# Editing a nanobody against a DUF1508 domain-containing protein

The target is a DUF1508 domain-containing protein from Porticoccus: MSSSYELHKDNEGAFNFSLKTEDGETILVSKPYFSKGSAINDISELQHICNYENNYQRNVSDGNEHYFELQTPRRKIIGTSPMFSSAESMENAIGLAKSVGTTKVINTH

The starting nanobody, numbered sequentially rather than by an antibody scheme: QLQLVESGGGLVQAGGSMRLSCAASRNIWLYTVGWHRQAPGKQRELVARIFLRYTDYADSVKGRFTISRDNTKNTVYLQMNSLKVEDTAVYYCAATYLLSTETYWGQGTQVTVSS

This is the structural model for those sequences.
């Protein structure tokens, strides 16, 4: 079983993708895109950059919740994680993103 | 179960300003949260939506309305400036998790703009 990118078009015509584990847990989500092609291009970039530690920015919200942003070398945010109650949970999710973000499985809905 | 409560509506003169609030019962980080409005005899229409830091606006309100969020208060705001009589409507907050088909709706708050 493998992780996958899940690409969806919403009711307003915008596209978003998420990277999910094989169990369906969300690792990160994209910004909205006006076109499917733009979303697919950023999936391709994410696949190439996700295994580099320096591309992960770790954040703590004002509510003391942890999340990460995956950025391109030019600091474009390409993926955003859920909120985690601990830094340890966030770091585990970063580890998952590094290991499975290279998946070639893209499911369009 | 996500609950949404709108507040901040009321009567305002044309050209005035008003801020609506949508308080969520829990964290809305990965929700797309939107303001919709329904004037009498019209269909409900999307006014503005926010997902993370990304925003989108109906053409009729661009430059006049601003959507924002405060994650520590689980609250989304709609700042409405340069109000017009045609902005008169019941304003509803709506939230959808990621790409889910399930949308949660508030009960609405009345905004009345008088000339």
């Amino acid at each position: 079983m493998s992780s996958s990118y899940e690409l969806h078009k919403d009711n307003e015509g915008a596209f978003n993708f998420s990277l999910k584990t094989e169990d369906g847990e969300t690792i990160l989500v994209s910004k909205p895109y006006f076109s499917k092609g733009s979303a697919i291009n950023d999936i391709s970039e994410l696949q190439h950059i996700c295994n580099y530690e320096n591309n992960y920015q770790r954040n703590v919200s004002d509510g003391n919740e942890h999340y990460f942003e995956l950025q391109t070398p030019r600091r474009k945010i390409i993926g955003t994680s859920p909120m985690f109650s601990s830094a340890e949970s966030m770091e585990n999710a970063i580890g998952l993103a590094k290991s499975v973000g290279t998946t070639k499985v893209i499911n369009t809905h | 179960q996500l609950q949404l409560v709108e507040s901040g509506g009321g009567l305002v003169q044309a050209g005035g300003s008003m801020r609506l609030s949508c308080a969520a019962s829990r964290n809305i980080w990965l929700y797309t949260v939107g303001w919709h409005r329904q004037a009498p005899g019209k269909q409900r229409e999307l006014v503005a939506r926010i997902f993370l830091r990304y925003t989108d606006y109906a053409d009729s309100v661009k430059g006049r309305f601003t959507i924002s969020r405060d994650n520590t208060k689980n609250t989304v705001y709609l700042q409405m400036n340069s109000l017009k009589v045609e902005d008169t409507a019941v304003y509803y907050c709506a939230a959808t998790y990621l790409l889910s088909t399930e949308t949660y709706w508030g009960q609405g708050t009345q905004v009345t703009v008088s000339s």

All structures and binding outcomes here are computed predictions, and none is an experimental measurement.

## The CDR loops around target V29 and P32

Binder L30 rests on target V29 and P82, R53 forms a salt bridge with target E69, and Y54 covers target K31 and P32. What follows from L to V at position 30, R to L at 53 and Y to I at 54?

Predicted affinity decreases sharply, and no reliable pose emerges. Losing a charge, a ring and some reach could each contribute.

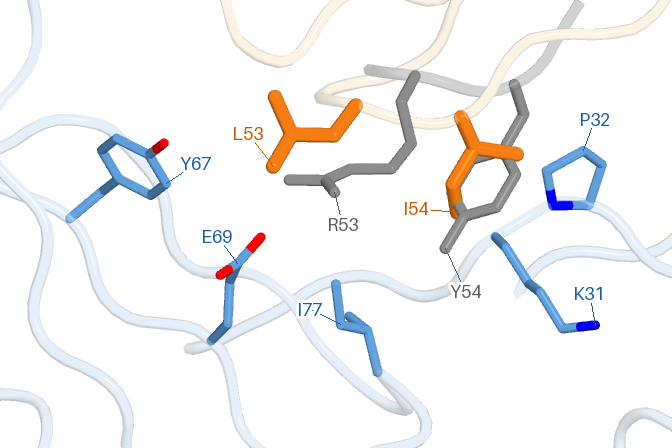
Y to I at 54 and R to L at 53 near target K31, P32 and E69, with old side chains gray, new ones orange and target residues blue. Here and below, any dashes link polar atoms that lie close in one sampled model; some don't hold up in repeat predictions, and the text doesn't count them.

In CDR3, L98 touches target V29. What does L to Y at position 98 do?

Predicted affinity is essentially unchanged, so the start remains the incumbent. Tyrosine keeps that contact, reaches target N16 and F17, and hydrogen bonds to the latter's backbone, without evident benefit.

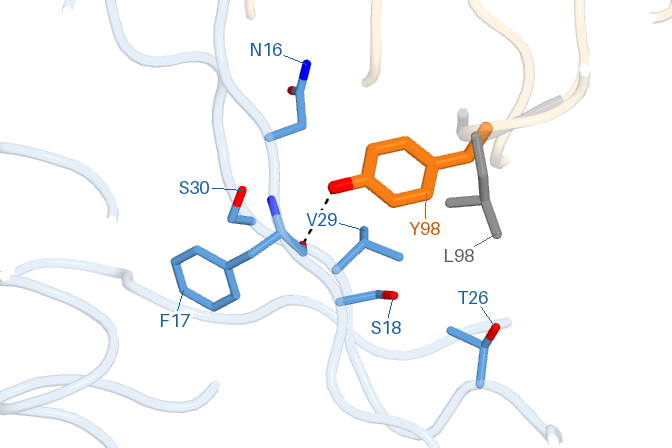
L to Y at 98 beside target N16, F17 and V29.

In CDR2, F51 meets target V29, L52 meets target T80, and Y54 meets target K31 and P32. How does a mutant fare with F to L at position 51, L to Q at 52 and Y to A at 54?

It is expected to be a far weaker binder and cannot be placed with confidence. Stripping so much nonpolar surface from one loop probably undermines its packing.

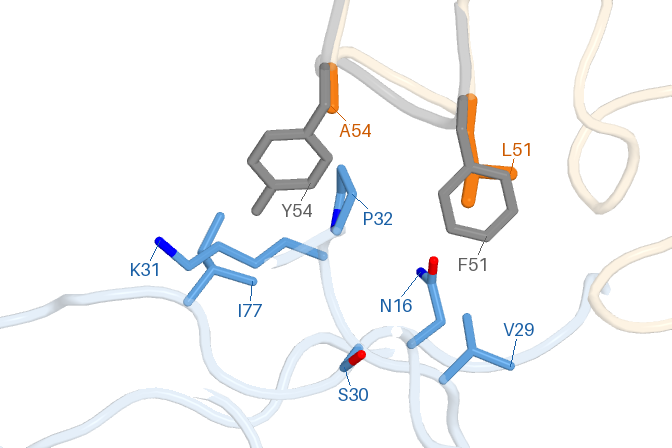
Y to A at 54 and F to L at 51, overlaid on the incumbent's pose near target V29, K31 and P32.

## The stretch from target H8 to N16

CDR3's L99 lies against target H8 and N16. What happens with L to S at position 99?

Predicted affinity increases, and this mutant becomes the incumbent. Serine touches only target H8, so added contact cannot explain the gain. These polar surroundings may simply prefer a polar side chain.

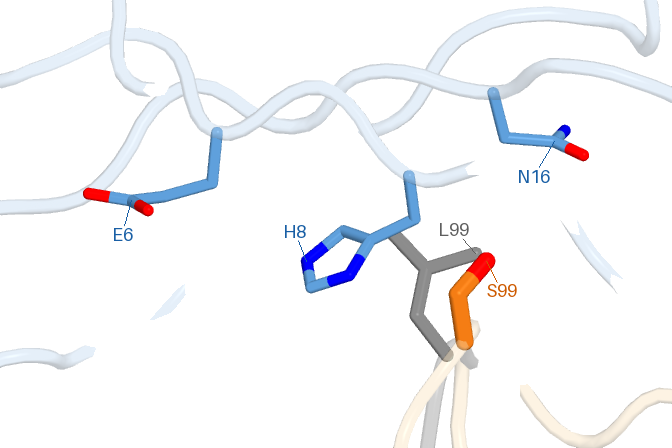
L to S at 99 beside target H8 and N16.

Binder R49 pairs with target D10 and touches target E12, Y97 grazes target T26, and S99 contacts target H8. What comes of R to K at position 49, Y to E at 97 and S to L at 99?

The combination is computed to be unfavorable. K49 pairs with target E12 instead, E97 has no stable partner, and L99 touches target H8. Undoing the serine is a plausible cause, though it is not isolated here.

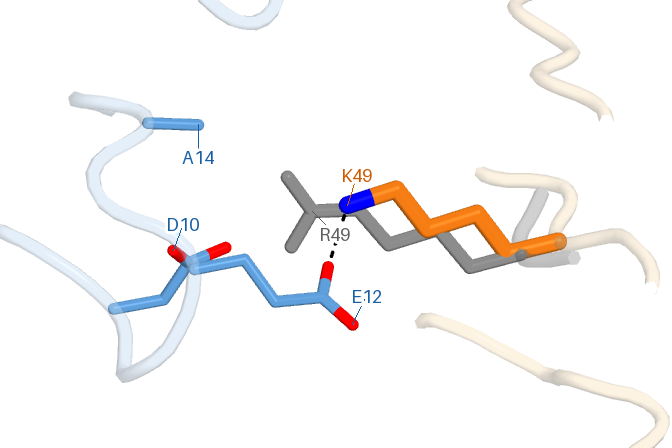
R to K at 49 near target D10 and E12.

What if the only edit is R to K at position 49, replacing the arginine beside target D10 and E12?

Predicted affinity holds steady, and the incumbent keeps arginine. Lysine forms salt bridges with both acids, so either positive residue seems to serve. This points toward position 97 or 99 for the previous loss.

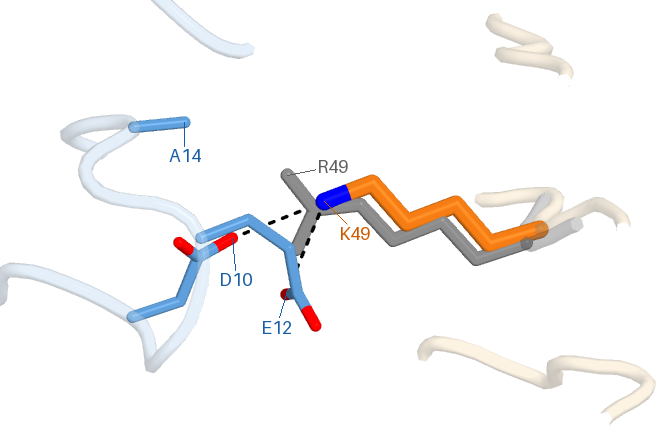
R to K at 49 beside target D10, E12 and A14.

Binder L30 contacts target V29 and P82, Y54 contacts target K31 and P32, and S99 contacts target H8. What is the effect of L to V at position 30, Y to W at 54 and S to Y at 99?

Predicted affinity decreases steeply, leaving no trustworthy pose. Shortening one side chain while enlarging two may spoil the fit, but no single edit can be blamed.

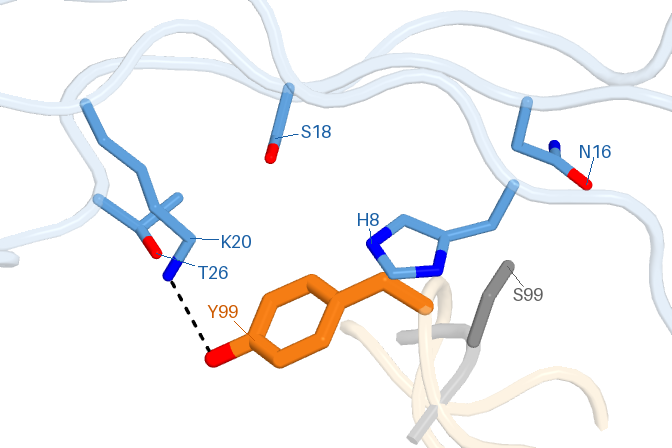
S to Y at 99 near target H8, N16 and S18.

## CDR1 and CDR3 on their target patches

CDR1's W29 nestles against target Y67, T80, P82 and M83 and hydrogen bonds to the backbone of target S81. What does W to L at position 29 do?

The edit is computed to be highly unfavorable, and the pose becomes uncertain. Leucine has neither the broad ring nor its NH donor, which suggests that tryptophan anchors the interface.

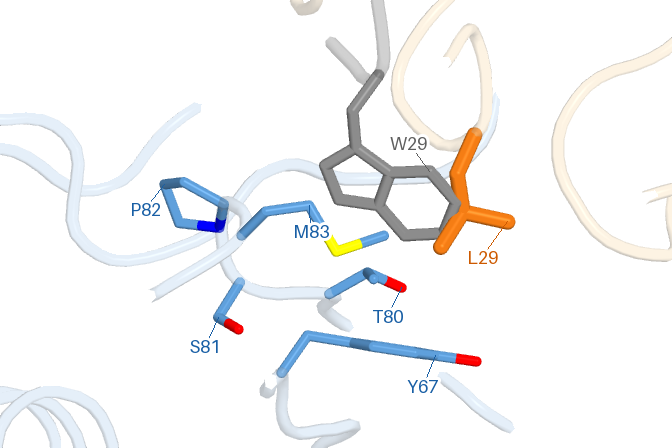
W to L at 29 among target Y67, S81, P82 and M83.

Binder N27 brushes target E65, L30 sits on target V29 and P82, and F51 also meets target V29. What results from N to V at position 27, L to R at 30 and F to Y at 51?

This mutant is expected to be a much weaker binder, with no dependable placement. Putting arginine's charge on a nonpolar patch is one possible cause among the three edits.

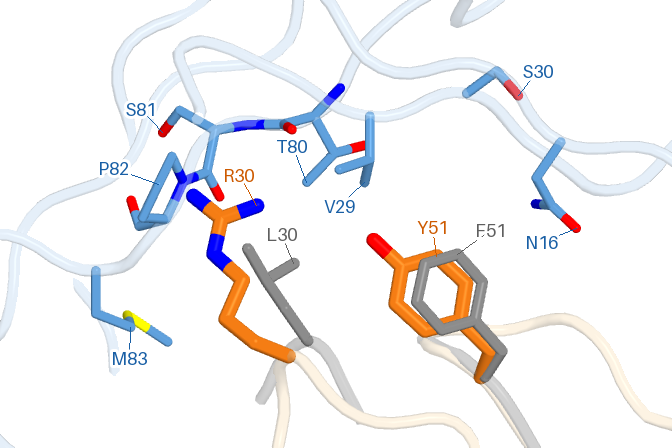
L to R at 30 and F to Y at 51, overlaid on the incumbent's pose near target V29 and P82.

Given how lightly binder N27 touches target E65, what happens with N to F at position 27?

Predicted affinity decreases, although the ring reaches target M83. A large, wholly nonpolar group may be poorly suited to a spot beside an acid.

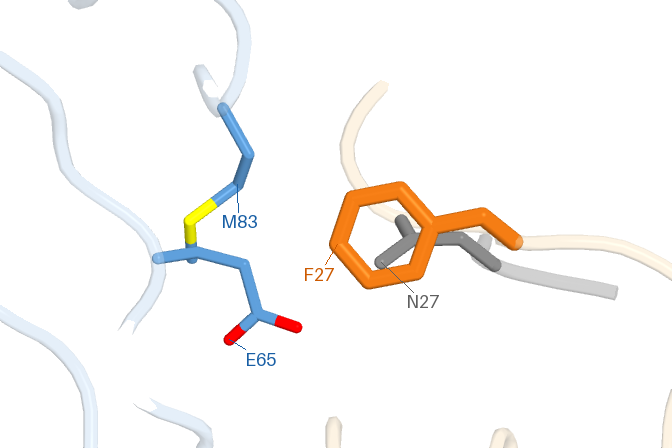
N to F at 27 near target E65 and M83.

With S99 now next door, how does L to Y at position 98 fare, replacing the leucine on target V29?

The edit is computed to be favorable and joins the incumbent. Y98 lies against target S18, T26 and V29, hydrogen bonding to the first two. Binder T103 and the backbone of T101 gain hydrogen bonds to target N11, while binder L30 leaves target V29. The same edit was neutral beside L99, so the smaller neighbor may let CDR3 settle differently.

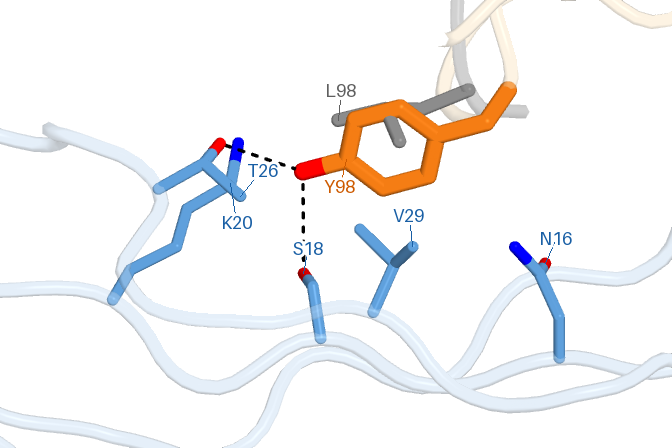
L to Y at 98 beside target S18, T26 and V29.

Binder W29 still spans target Y67 and T80 through M83. What follows from W to M at position 29?

Predicted affinity decreases greatly. Methionine retains target Y67, P82 and M83 but loses T80 and the S81 hydrogen bond. Binder L30 regains target V29, yet L46 leaves target E12 and R49 loses its bridge to target D10, suggesting that the whole nanobody shifts.

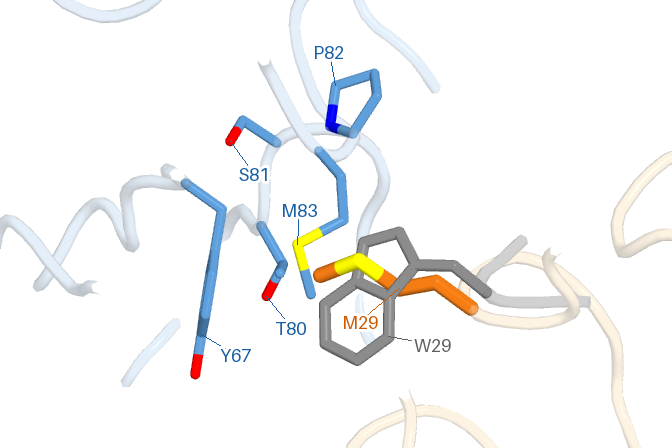
W to M at 29 among target Y67, P82 and M83.

What about N to H at position 27, where asparagine only skims target E65?

Predicted affinity stays about level, and the edit is not kept. Histidine hydrogen bonds to target E65 and touches target M83. Its polarity may explain why it is tolerated better than phenylalanine.

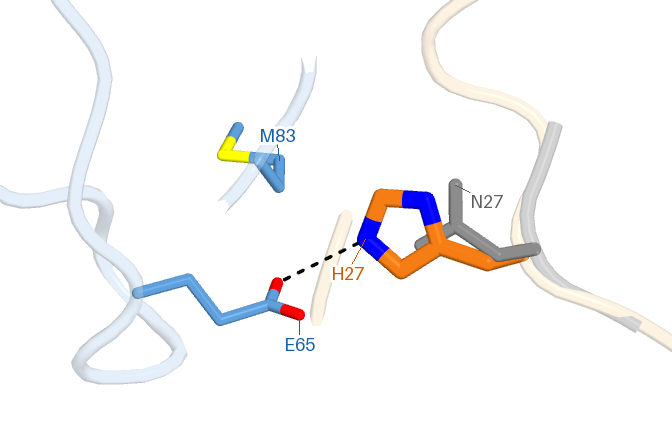
N to H at 27 near target E65 and M83.

Binder W29 offers its patch both an aromatic face and a hydrogen bond to target S81. How does W to Y at position 29 compare?

The mutant is expected to be a weaker binder. Tyrosine preserves that bond and contact with target P82 and M83, but misses Y67 and T80. The loss is milder than with leucine or methionine, suggesting that both donor and ring size matter.

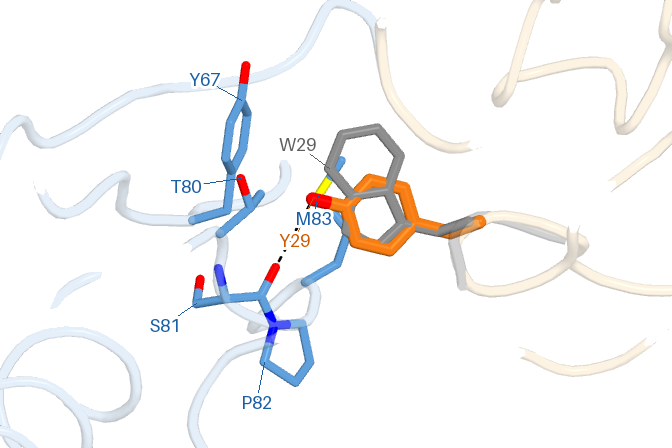
W to Y at 29 beside target S81, P82 and M83.

## CDR2 and CDR3 across the target's strands and loops

Binder F51 leans on target V29, S99 touches target H8, and T103 hydrogen bonds to target N11. What comes of F to I at position 51, S to L at 99 and T to E at 103?

The set is computed to be strongly unfavorable. I51 has no lasting contact, E103 hardly reaches target N11, and L99 spreads over target H8, N16 and S18. Binder Y98 trades its hydrogen bonds with target S18 and T26 for one with N16, perhaps displaced by the leucine. New CDR1 contacts do not compensate.

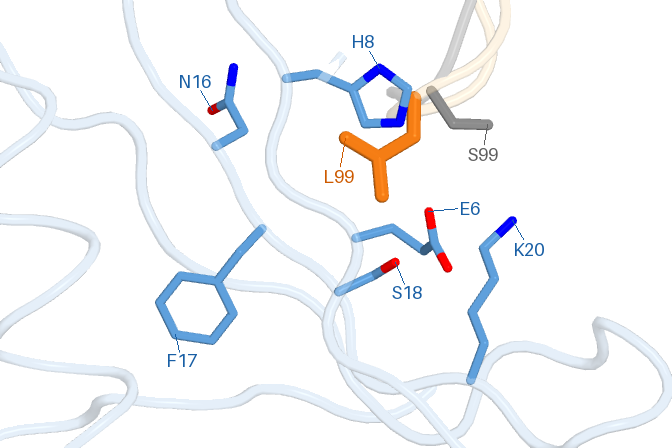
S to L at 99 near target H8, N16 and S18.

Binder R49 pairs with target D10, Y98 hydrogen bonds to target S18 and T26, and T103 to target N11. What happens with R to W at position 49, Y to K at 98 and T to V at 103?

Predicted affinity decreases by a wide margin. W49 touches target E12 and P32, K98 bonds to target N16 and touches target V29, and V103 loses steady contact. The combined loss of polar pairings probably outweighs a new bond from S99 to target S18.

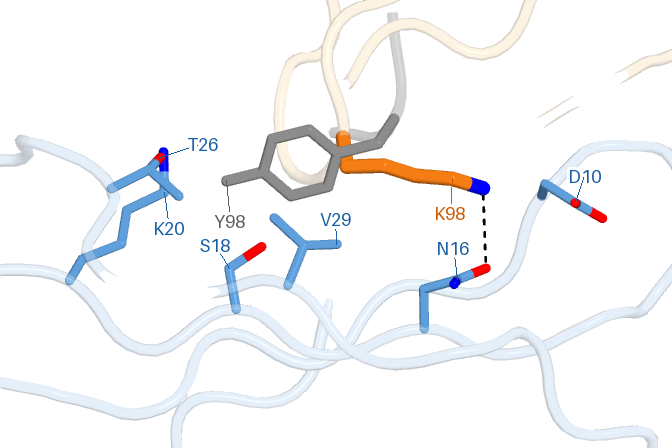
Y to K at 98 near target N16, S18, T26 and V29.

Binder R49 bridges to target D10, R53 bridges to target E69 and touches target I77, and T55 has no consistent partner. What is the effect of R to K at position 49, R to K at 53 and T to P at 55?

This mutant is expected to be a stronger binder, and all three edits enter the incumbent. K49 pairs with target D10 and E12, K53 keeps target E69, and P55 stays off the target. Binder L30 regains target V29, while T101 loses its bond to target N11. Proline might stiffen CDR2, but the credit cannot be assigned, and K49 alone was neutral earlier.

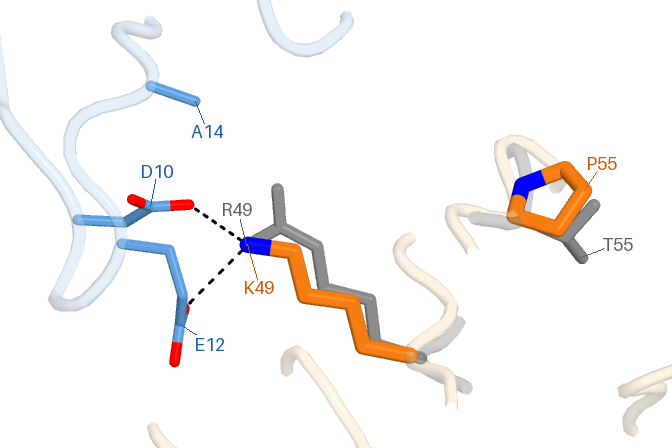
R to K at 49 and T to P at 55, with target D10 and E12.

Binder S99 touches only target H8. What does S to E at position 99 do?

The edit is computed to be roughly neutral, so serine stays. Glutamate keeps that contact and adds a salt bridge to target K20, whose benefit may be offset by the cost of shedding water.

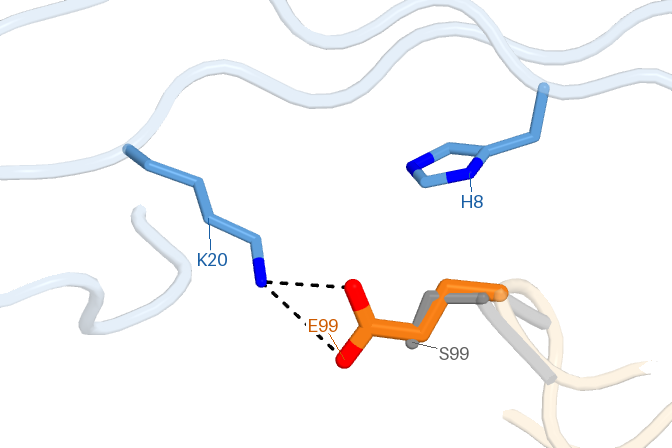
S to E at 99 beside target H8 and K20.

Binder F51 covers target V29 and P32, Y54 covers target K31 and P32, and Y98 engages target H8, S18, T26 and V29. What results from F to L at position 51, Y to W at 54 and Y to L at 98?

Predicted affinity decreases. L51 merely grazes target N16 and S30, W54 keeps tyrosine's partners, and L98 retains only target V29. Lost contacts at positions 51 and 98 are the likeliest explanation.

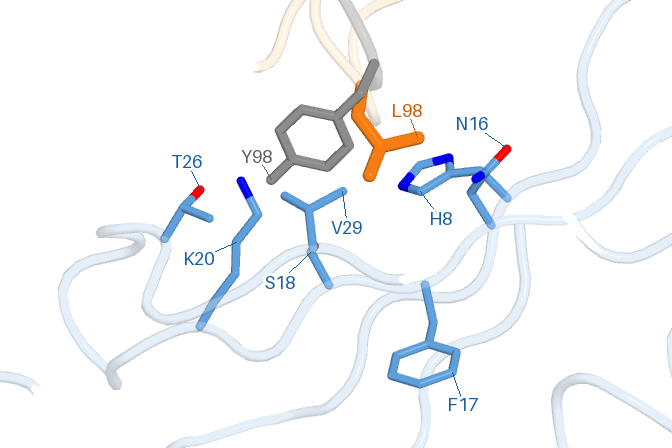
Y to L at 98 near target H8, S18, T26 and V29.

## The whole interface

The best design, expected to be a far stronger binder than the start, carries K49, K53, P55, Y98 and S99: QLQLVESGGGLVQAGGSMRLSCAASRNIWLYTVGWHRQAPGKQRELVAKIFLKYPDYADSVKGRFTISRDNTKNTVYLQMNSLKVEDTAVYYCAATYYSSTETYWGQGTQVTVSS

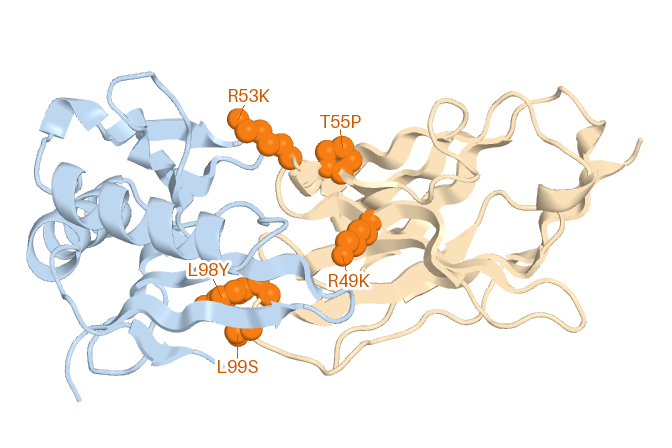
The final complex, with the target pale blue, the binder pale orange and side chains that differ from the start as orange spheres.

The predictions favor tryptophan at binder position 29, covering the patch around target P82 and hydrogen bonding to the backbone of target S81. They also favor keeping binder L30, F51, L52 and Y54 against target V29, K31, P32, T80 and P82, although these positions were edited only in combinations.

At binder positions 49 and 53, the predictions favor positive side chains facing target D10, E12 and E69. In CDR3 they favor Y98 bonded to target S18 and T26, a polar residue at 99, and T103 within reach of target N11.

They argue against a smaller residue at binder position 29, phenylalanine at 27, leucine at 99, and trimming several nonpolar contacts at once. An extra hydrogen bond or salt bridge does not by itself ensure higher predicted affinity.